# Designing a nanobody against a bacterial DUF3806 protein

Target, a bacterial DUF3806 domain-containing protein: MRTQLEFVSDAFPAYPQESDSINPGIWGRRLAEFIATGLTAHGFQPGEPIAEDWGWCVPIQHDAFPMFVGCSNQVEPGGNRFLCLIDPSTPTVKKGFFKRIDTRADVERLAQALEAALRTSPEVRDLAWTEDSGSDEDES

Starting nanobody, numbered sequentially: DVQLQESGGGLVQAGGSLRLSCAASGSVSSFLYMGWWRQAPGKEREFVARIFNSGYTELADSVKGRFTISIDSAENTLALQMNRLKPEDTAVYYCFARNNGKYWGQGTQVTVSS

In silico complex, binder last:
Amino acid sequence: MRTQLEFVSDAFPAYPQESDSINPGIWGRRLAEFIATGLTAHGFQPGEPIAEDWGWCVPIQHDAFPMFVGCSNQVEPGGNRFLCLIDPSTPTVKKGFFKRIDTRADVERLAQALEAALRTSPEVRDLAWTEDSGSDEDES
Amino acid sequence: DVQLQESGGGLVQAGGSLRLSCAASGSVSSFLYMGWWRQAPGKEREFVARIFNSGYTELADSVKGRFTISIDSAENTLALQMNRLKPEDTAVYYCFARNNGKYWGQGTQVTVSS
């Protein structure tokens, strides 16, 4: 499943004092606002971005299961790399006691809209769907 | 910055159980997801299980039905319950956490004797 999107952009700097308390060096509000606008244009119903300890959550109204896009800068290599994560990132989710719902079609539609929205910004570069893999060099 | 430390590895007979724990120096709520990868001698590190901040979990097909991943917010730890262990589960198990960075633990050895 395509759920983790990384890219470079200078268009989404932190707002002043955006993350000046518990999580210094973490931001993503401008990106979350841009994504919310872009996803609306692609037929989704995002809610207001929500601040989280790891960045910003763009909740997506969806009847079958809770869905959101998580947004954050990346610490390496510095202040112009970004990470987006689609939740759920799993091929199924539980609903009720023993029922599982397939997420793949809905997540793929969101992934296509997310990529399309980001590509409308001329500042977005090196856009790639990624996976965290044991074959990559360790970050220590 | 963020440090991860695994514990609970050891030697166990096939069919037995182990519970791995991973202590994080930062709050577990500050990660988009945490998980476990493992590496057997001469092989590449492979995915075992992960748990997302939302509570959703993913397990590799080879461990589905045998392993369970969970977060204990009160203890600020990630856990991997491993049941019905097989010799092919023998590996170093690494804790991983993902947010705006990537963080690996040092690993804990799990050895399953036949």

All structures and binding effects described here are computed, not measured.

## Trial 1

Problem: The binder's Asn53, in CDR2, only grazes target Trp54. What does N53M do?

Solution: It is predicted to boost binding and joins the parent sequence. Met53 also just grazes Trp54, so the contacts leave the gain unexplained.

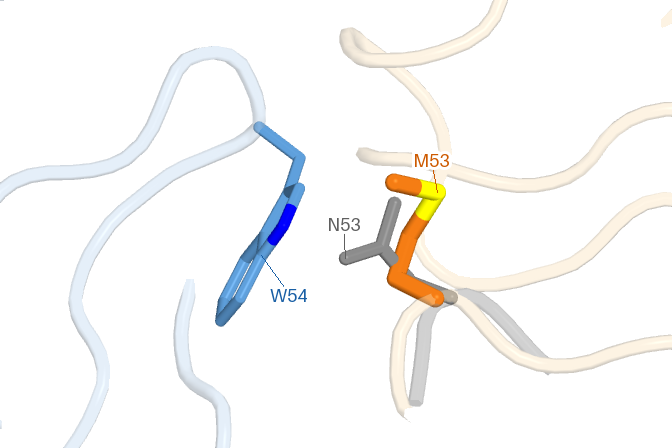
N53M beside target Trp54, with the old side chain gray, the new one orange and the target blue. The close-ups each come from a single predicted structure, whose polar contacts are dashed; only those that persist from model to model count as bonds in the text.

## Trial 2

Problem: In CDR2, Ser54 hydrogen-bonds to target Asp87, while Tyr56 lies against target Asp87, Pro88 and Val93. How do S54R and Y56W fare?

Solution: Predicted affinity decreases, and both are dropped. Arg54 forms a salt bridge with Asp87 and reaches target Pro66 and Phe68, while Trp56 keeps tyrosine's partners. Accommodating two larger side chains may cost more than these contacts return.

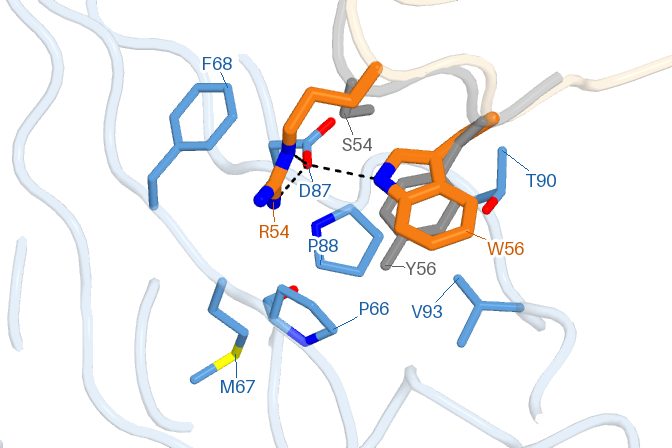
S54R and Y56W near target Pro66, Phe68, Asp87 and Pro88.

## Trial 3

Problem: Leu32 in CDR1 rests on target Trp54 and Leu85, and Glu58 in CDR2 skims target Ser89 and Thr90. What follows from L32M and E58D?

Solution: The predicted effect is positive, and both are kept. Met32 adds target Cys71 and Leu83 to its hydrophobic contacts, and the shorter Asp58 settles against Thr90. Either closer fit could be responsible.

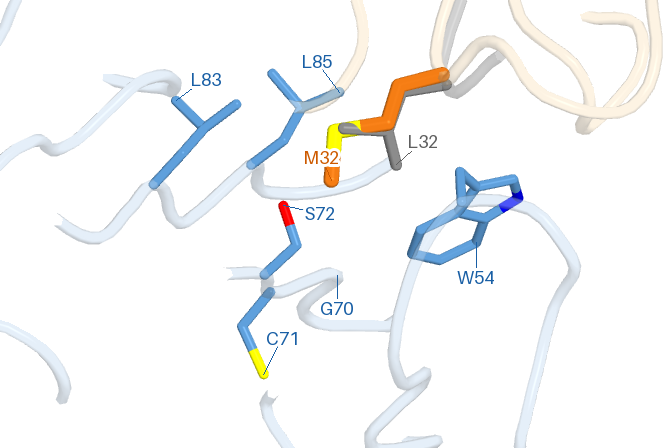
L32M among target Trp54, Cys71, Leu83 and Leu85.

## Trial 4

Problem: In CDR3, Arg98 forms salt bridges with target Glu6 and Asp132 and hydrogen-bonds to Gln74. The binder's Asn100 touches target Ile26, Gln74 and Val75 and hydrogen-bonds to the Gly25 and Val75 backbones. What happens with R98S and N100Y?

Solution: The predicted loss is large, and the parent sequence stays. No reliable binding pose emerges, but serine plausibly lacks the charge and reach to engage the two acids.

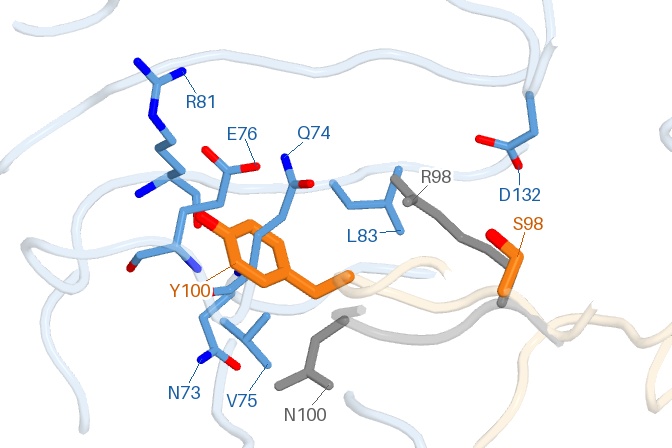
R98S and N100Y overlaid on the parent pose, near target Gln74, Val75 and Asp132.

## Trial 5

Problem: What if R98H and N100L instead replace the arginine bridging the target's acids and the asparagine beside target Val75?

Solution: The variant ranks far worse and is discarded, with no dependable model of the complex. Mostly uncharged histidine probably substitutes poorly for arginine, and leucine's side chain cannot hydrogen-bond.

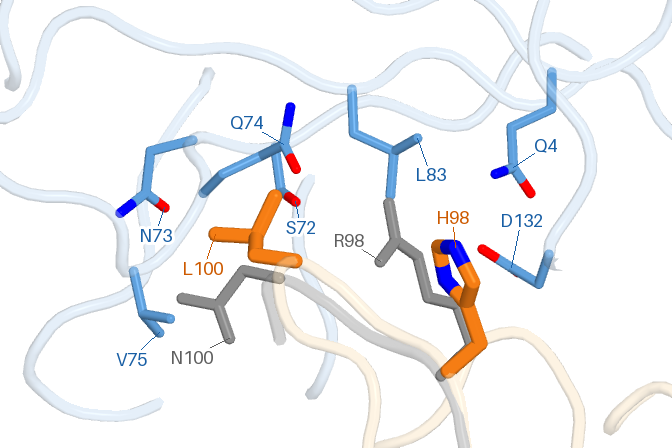
R98H and N100L overlaid on the parent pose, near target Gln74, Val75 and Asp132.

## Trial 6

Problem: The binder's Met32 contacts target Trp54, Cys71, Leu83 and Leu85, and its Asn100 adjoins target Val75. What do M32F and N100Y do?

Solution: They are predicted to diminish binding sharply, and neither is kept. The binder's placement becomes uncertain. A rigid ring could crowd either site.

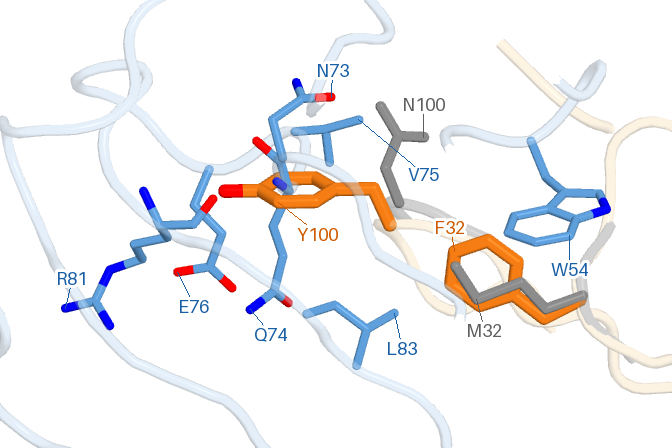
M32F and N100Y overlaid on the parent pose, near target Trp54, Val75 and Leu83.

## Trial 7

Problem: The binder's Tyr56 covers target Pro88 and Val93, and its Arg98 pairs with target Glu6 and Asp132. How do Y56I and R98F compare?

Solution: Predicted affinity decreases steeply, so both are rejected. No trustworthy pose results. Putting a nonpolar ring between two acids is a likely cost, though Ile56 may contribute.

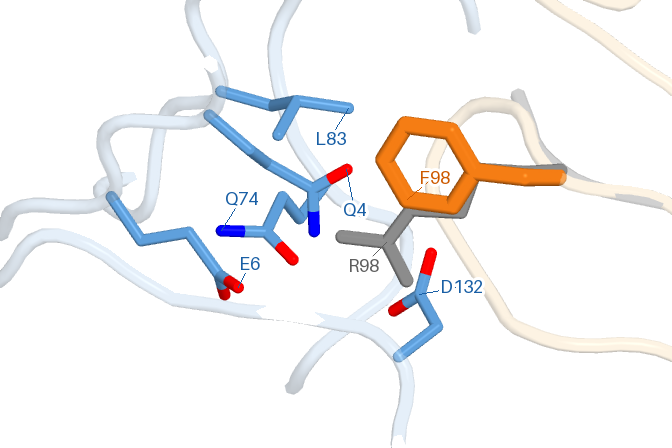
R98F overlaid on the parent pose, near target Glu6, Gln74 and Asp132.

## Trial 8

Problem: Arg98 and Lys102 in CDR3 both form salt bridges with target Asp132. What is the effect of R98M with K102L?

Solution: The predicted effect is strongly negative, and the parent sequence stands. The complex cannot be modelled reliably, perhaps because Asp132 loses both positive partners.

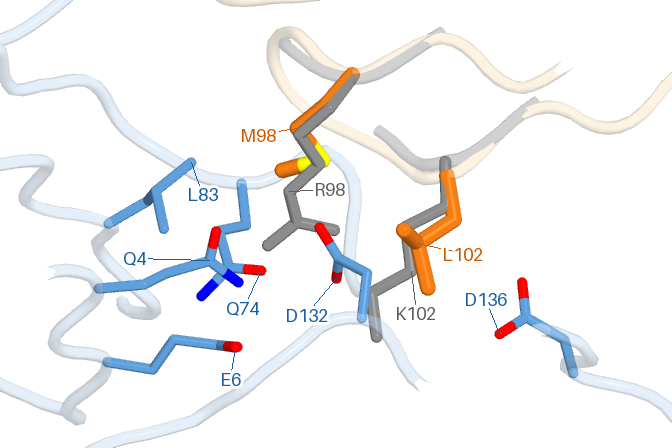
R98M and K102L overlaid on the parent pose, near target Glu6 and Asp132.

## Trial 9

Problem: Ser29 in CDR1 hydrogen-bonds to target Asp53, and Asn100 in CDR3 to the target's Gly25 backbone. What comes of S29R and N100K?

Solution: The pair ranks worse and is set aside. Arg29 only brushes target Asp53 and Trp54. Lys100 keeps the backbone bond to target Val75, but trades Gly25 for Pro24 and leaves Gln74. Short polar side chains may fit these sites better.

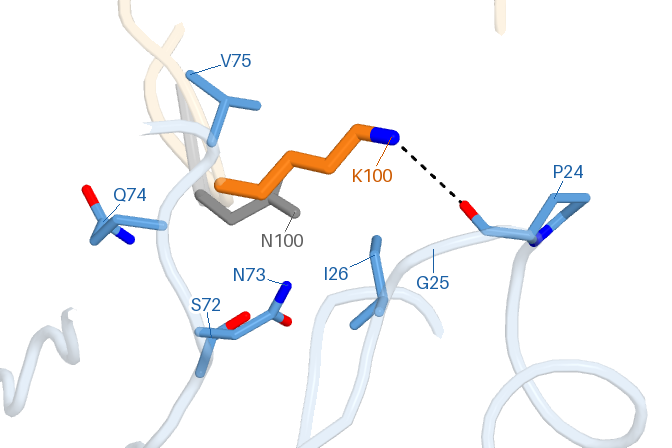
N100K near target Pro24, Gly25, Ile26 and Val75.

## Trial 10

Problem: Ser30 in CDR1 lightly touches target Asn23, Asp53 and Trp54, while Asn100 in CDR3 nestles against target Ile26, Gln74 and Val75. What about S30N with N100Y?

Solution: A large predicted loss rules the pair out, and no convincing pose is found. Every Tyr100 variant has fared this way, suggesting the ring is too bulky, although it never appears alone.

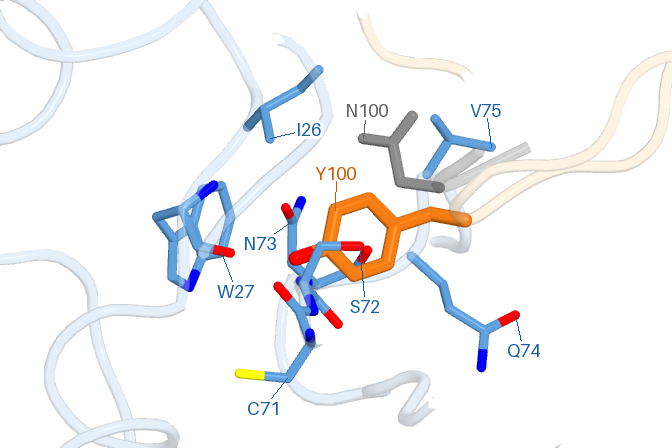
N100Y overlaid on the parent pose, near target Ile26, Gln74 and Val75.

## Trial 11

Problem: In CDR1, Met32 spans the target's hydrophobic patch around Leu85, and Tyr33 hydrogen-bonds to target Asp132. How do M32L and Y33I fare?

Solution: Predicted affinity is about the same, and the parent sequence is retained. Leu32 touches only target Trp54 and Leu85, and Ile33 loses the hydrogen bond. New contacts, including framework Trp37 against Asp132, may compensate.

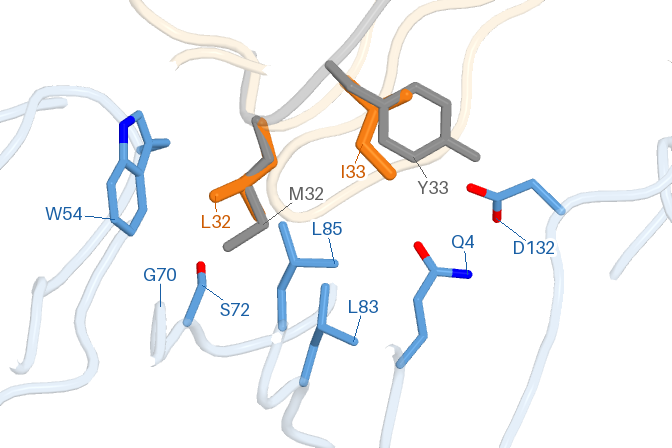
M32L and Y33I near target Gln4, Trp54, Leu85 and Asp132.

## Trial 12

Problem: The binder's Tyr56 leans on target Asp87, and its Asn100 pairs backbone to backbone with target Val75. What do Y56R and N100P bring?

Solution: The variant ranks far worse and is dropped, its pose unresolved. Proline restricts the backbone and lacks an amide hydrogen, so it could disrupt the Val75 pairing, but this trial cannot separate the mutations.

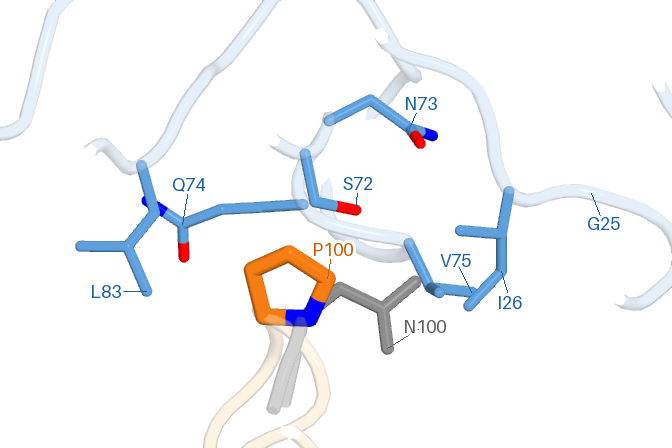
N100P near target Gly25, Ile26, Gln74 and Val75.

## Trial 13

Problem: The binder's Met32 touches target Trp54, Cys71, Leu83 and Leu85. What does M32L do alone?

Solution: The predicted effect is roughly neutral, and Met32 stays. Leucine gives up Cys71 and Leu83 yet seems to cover the patch adequately. This points to Asp58 as the likelier source of the gain in trial 3.

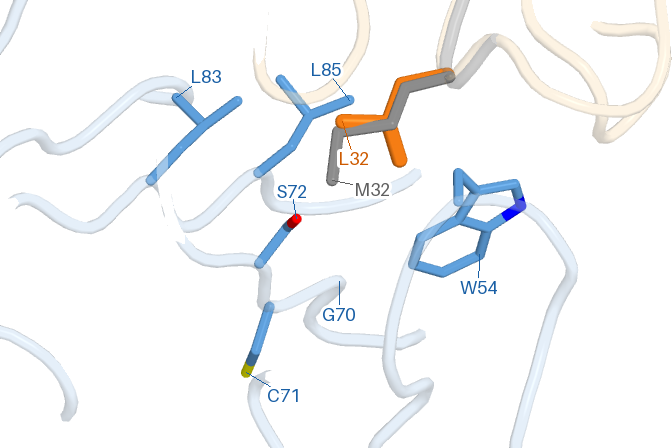
M32L among target Trp54, Cys71, Leu83 and Leu85.

## Trial 14

Problem: Tyr56 in CDR2 contacts target Asp87, Pro88 and Val93, while Asn99 in CDR3 scarcely reaches target Trp54 and Leu83. What happens with Y56R and N99G?

Solution: Predicted affinity increases, and both enter the parent sequence. Arg56 keeps the Pro88 and Val93 packing, adding a salt bridge with Asp87 and a hydrogen bond to the target's Pro66 backbone. Gly99 hydrogen-bonds through its backbone to target Gln74. Charge pairing, loop flexibility or both may help, and proline now looks the likelier cause of the loss in trial 12.

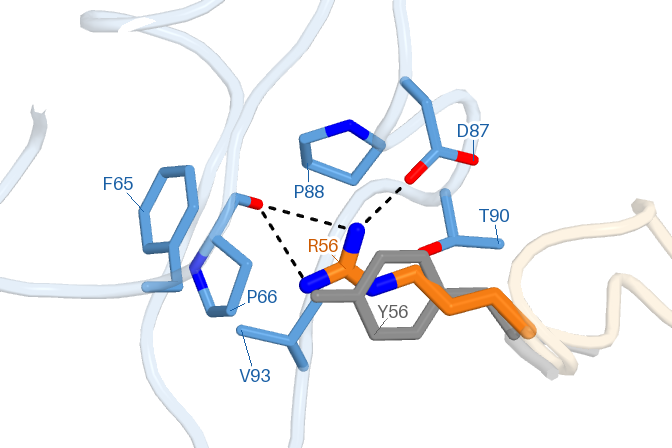
Y56R near target Pro66, Asp87, Pro88 and Val93.

## Trial 15

Problem: The binder's Arg98 engages target Glu6, Gln74, Leu83 and Asp132, and its Gly99 bonds to Gln74. How do R98G and G99Q compare?

Solution: They are predicted to diminish binding greatly and are discarded. No credible pose remains. The missing salt bridges are again a likely cause, and glutamine may also constrain the loop.

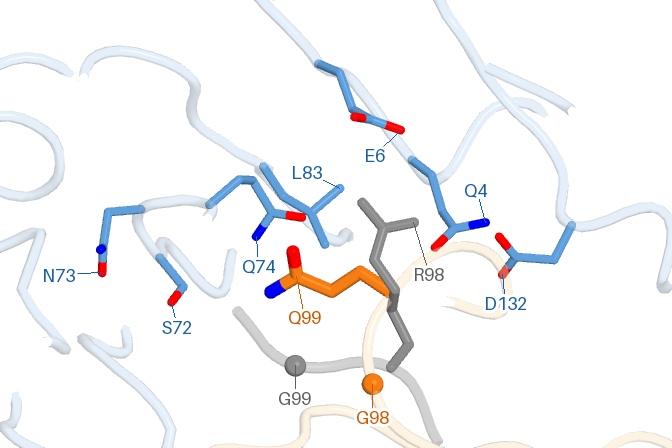
R98G and G99Q overlaid on the parent pose, near target Glu6, Gln74 and Asp132.

## Trial 16

Problem: The binder's Met32 now contacts target Trp54, Gly70, Cys71, Ser72, Leu83 and Leu85. What does M32T do?

Solution: The result is a predicted loss, so methionine remains. Thr32 reaches only Trp54, and the binder's Tyr33 loses a hydrogen bond to target Gln4. Threonine is probably too short and polar for a patch that accepts methionine or leucine.

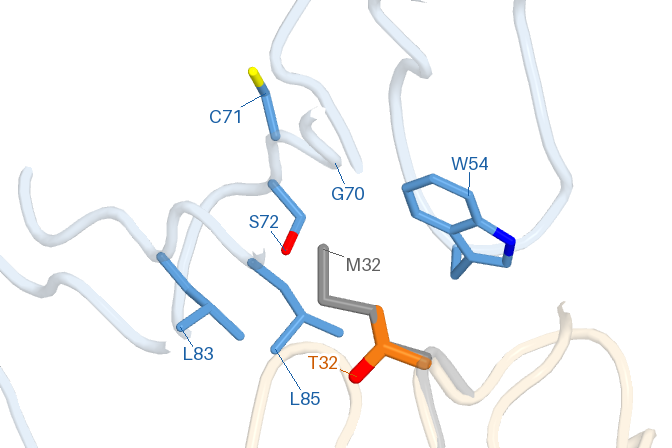
M32T among target Trp54, Cys71, Leu83 and Leu85.

## Trial 17

Problem: Phe31 in CDR1 makes only glancing contact with target Trp54. What follows from F31V?

Solution: Predicted affinity decreases sharply, and Phe31 is kept. Val31 touches Trp54 just as lightly, but the binder's Ser29 switches from target Asp53 to Asn23, and its Met32 loses target Cys71 and Ser72. Phenylalanine may support the loop shape that positions these neighbors.

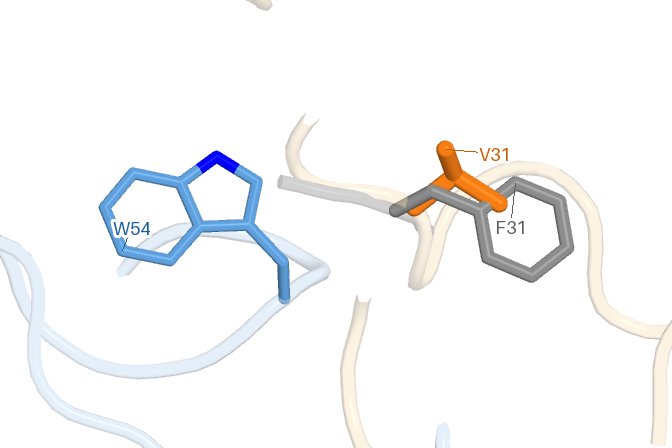
F31V beside target Trp54.

## The final design and what the target wants

The best design carries L32M, N53M, Y56R, E58D and N99G. It ranks far better than the start, with a confidently predicted interface.

Final sequence: DVQLQESGGGLVQAGGSLRLSCAASGSVSSFMYMGWWRQAPGKEREFVARIFMSGRTDLADSVKGRFTISIDSAENTLALQMNRLKPEDTAVYYCFARGNGKYWGQGTQVTVSS

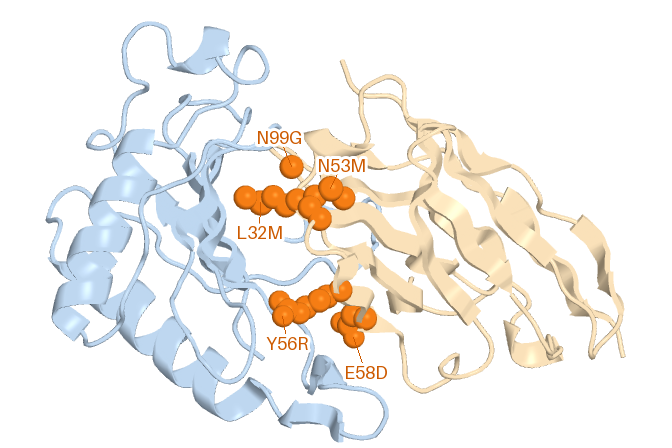
The final complex, with the target pale blue, the binder pale orange and the mutated side chains as orange spheres.

In CDR3, the predictions favor positive Arg98 and Lys102 facing target Asp132, with Arg98 also reaching Glu6. They favor compact Gly99 and Asn100, whose backbones bond to target Gln74 and Val75. In CDR1, they favor methionine or leucine at position 32, on the hydrophobic patch around target Trp54 and Leu85, with Phe31 next door. In CDR2, they favor small Ser54 and positive Arg56 at target Asp87, short Asp58 against target Thr90, and Met53, whose benefit is unexplained.

The predictions argue against threonine at binder position 32 and valine at 31. They also disfavor removing Arg98 or replacing Asn100 with a bulkier residue or proline, though those mutations are only tried in pairs.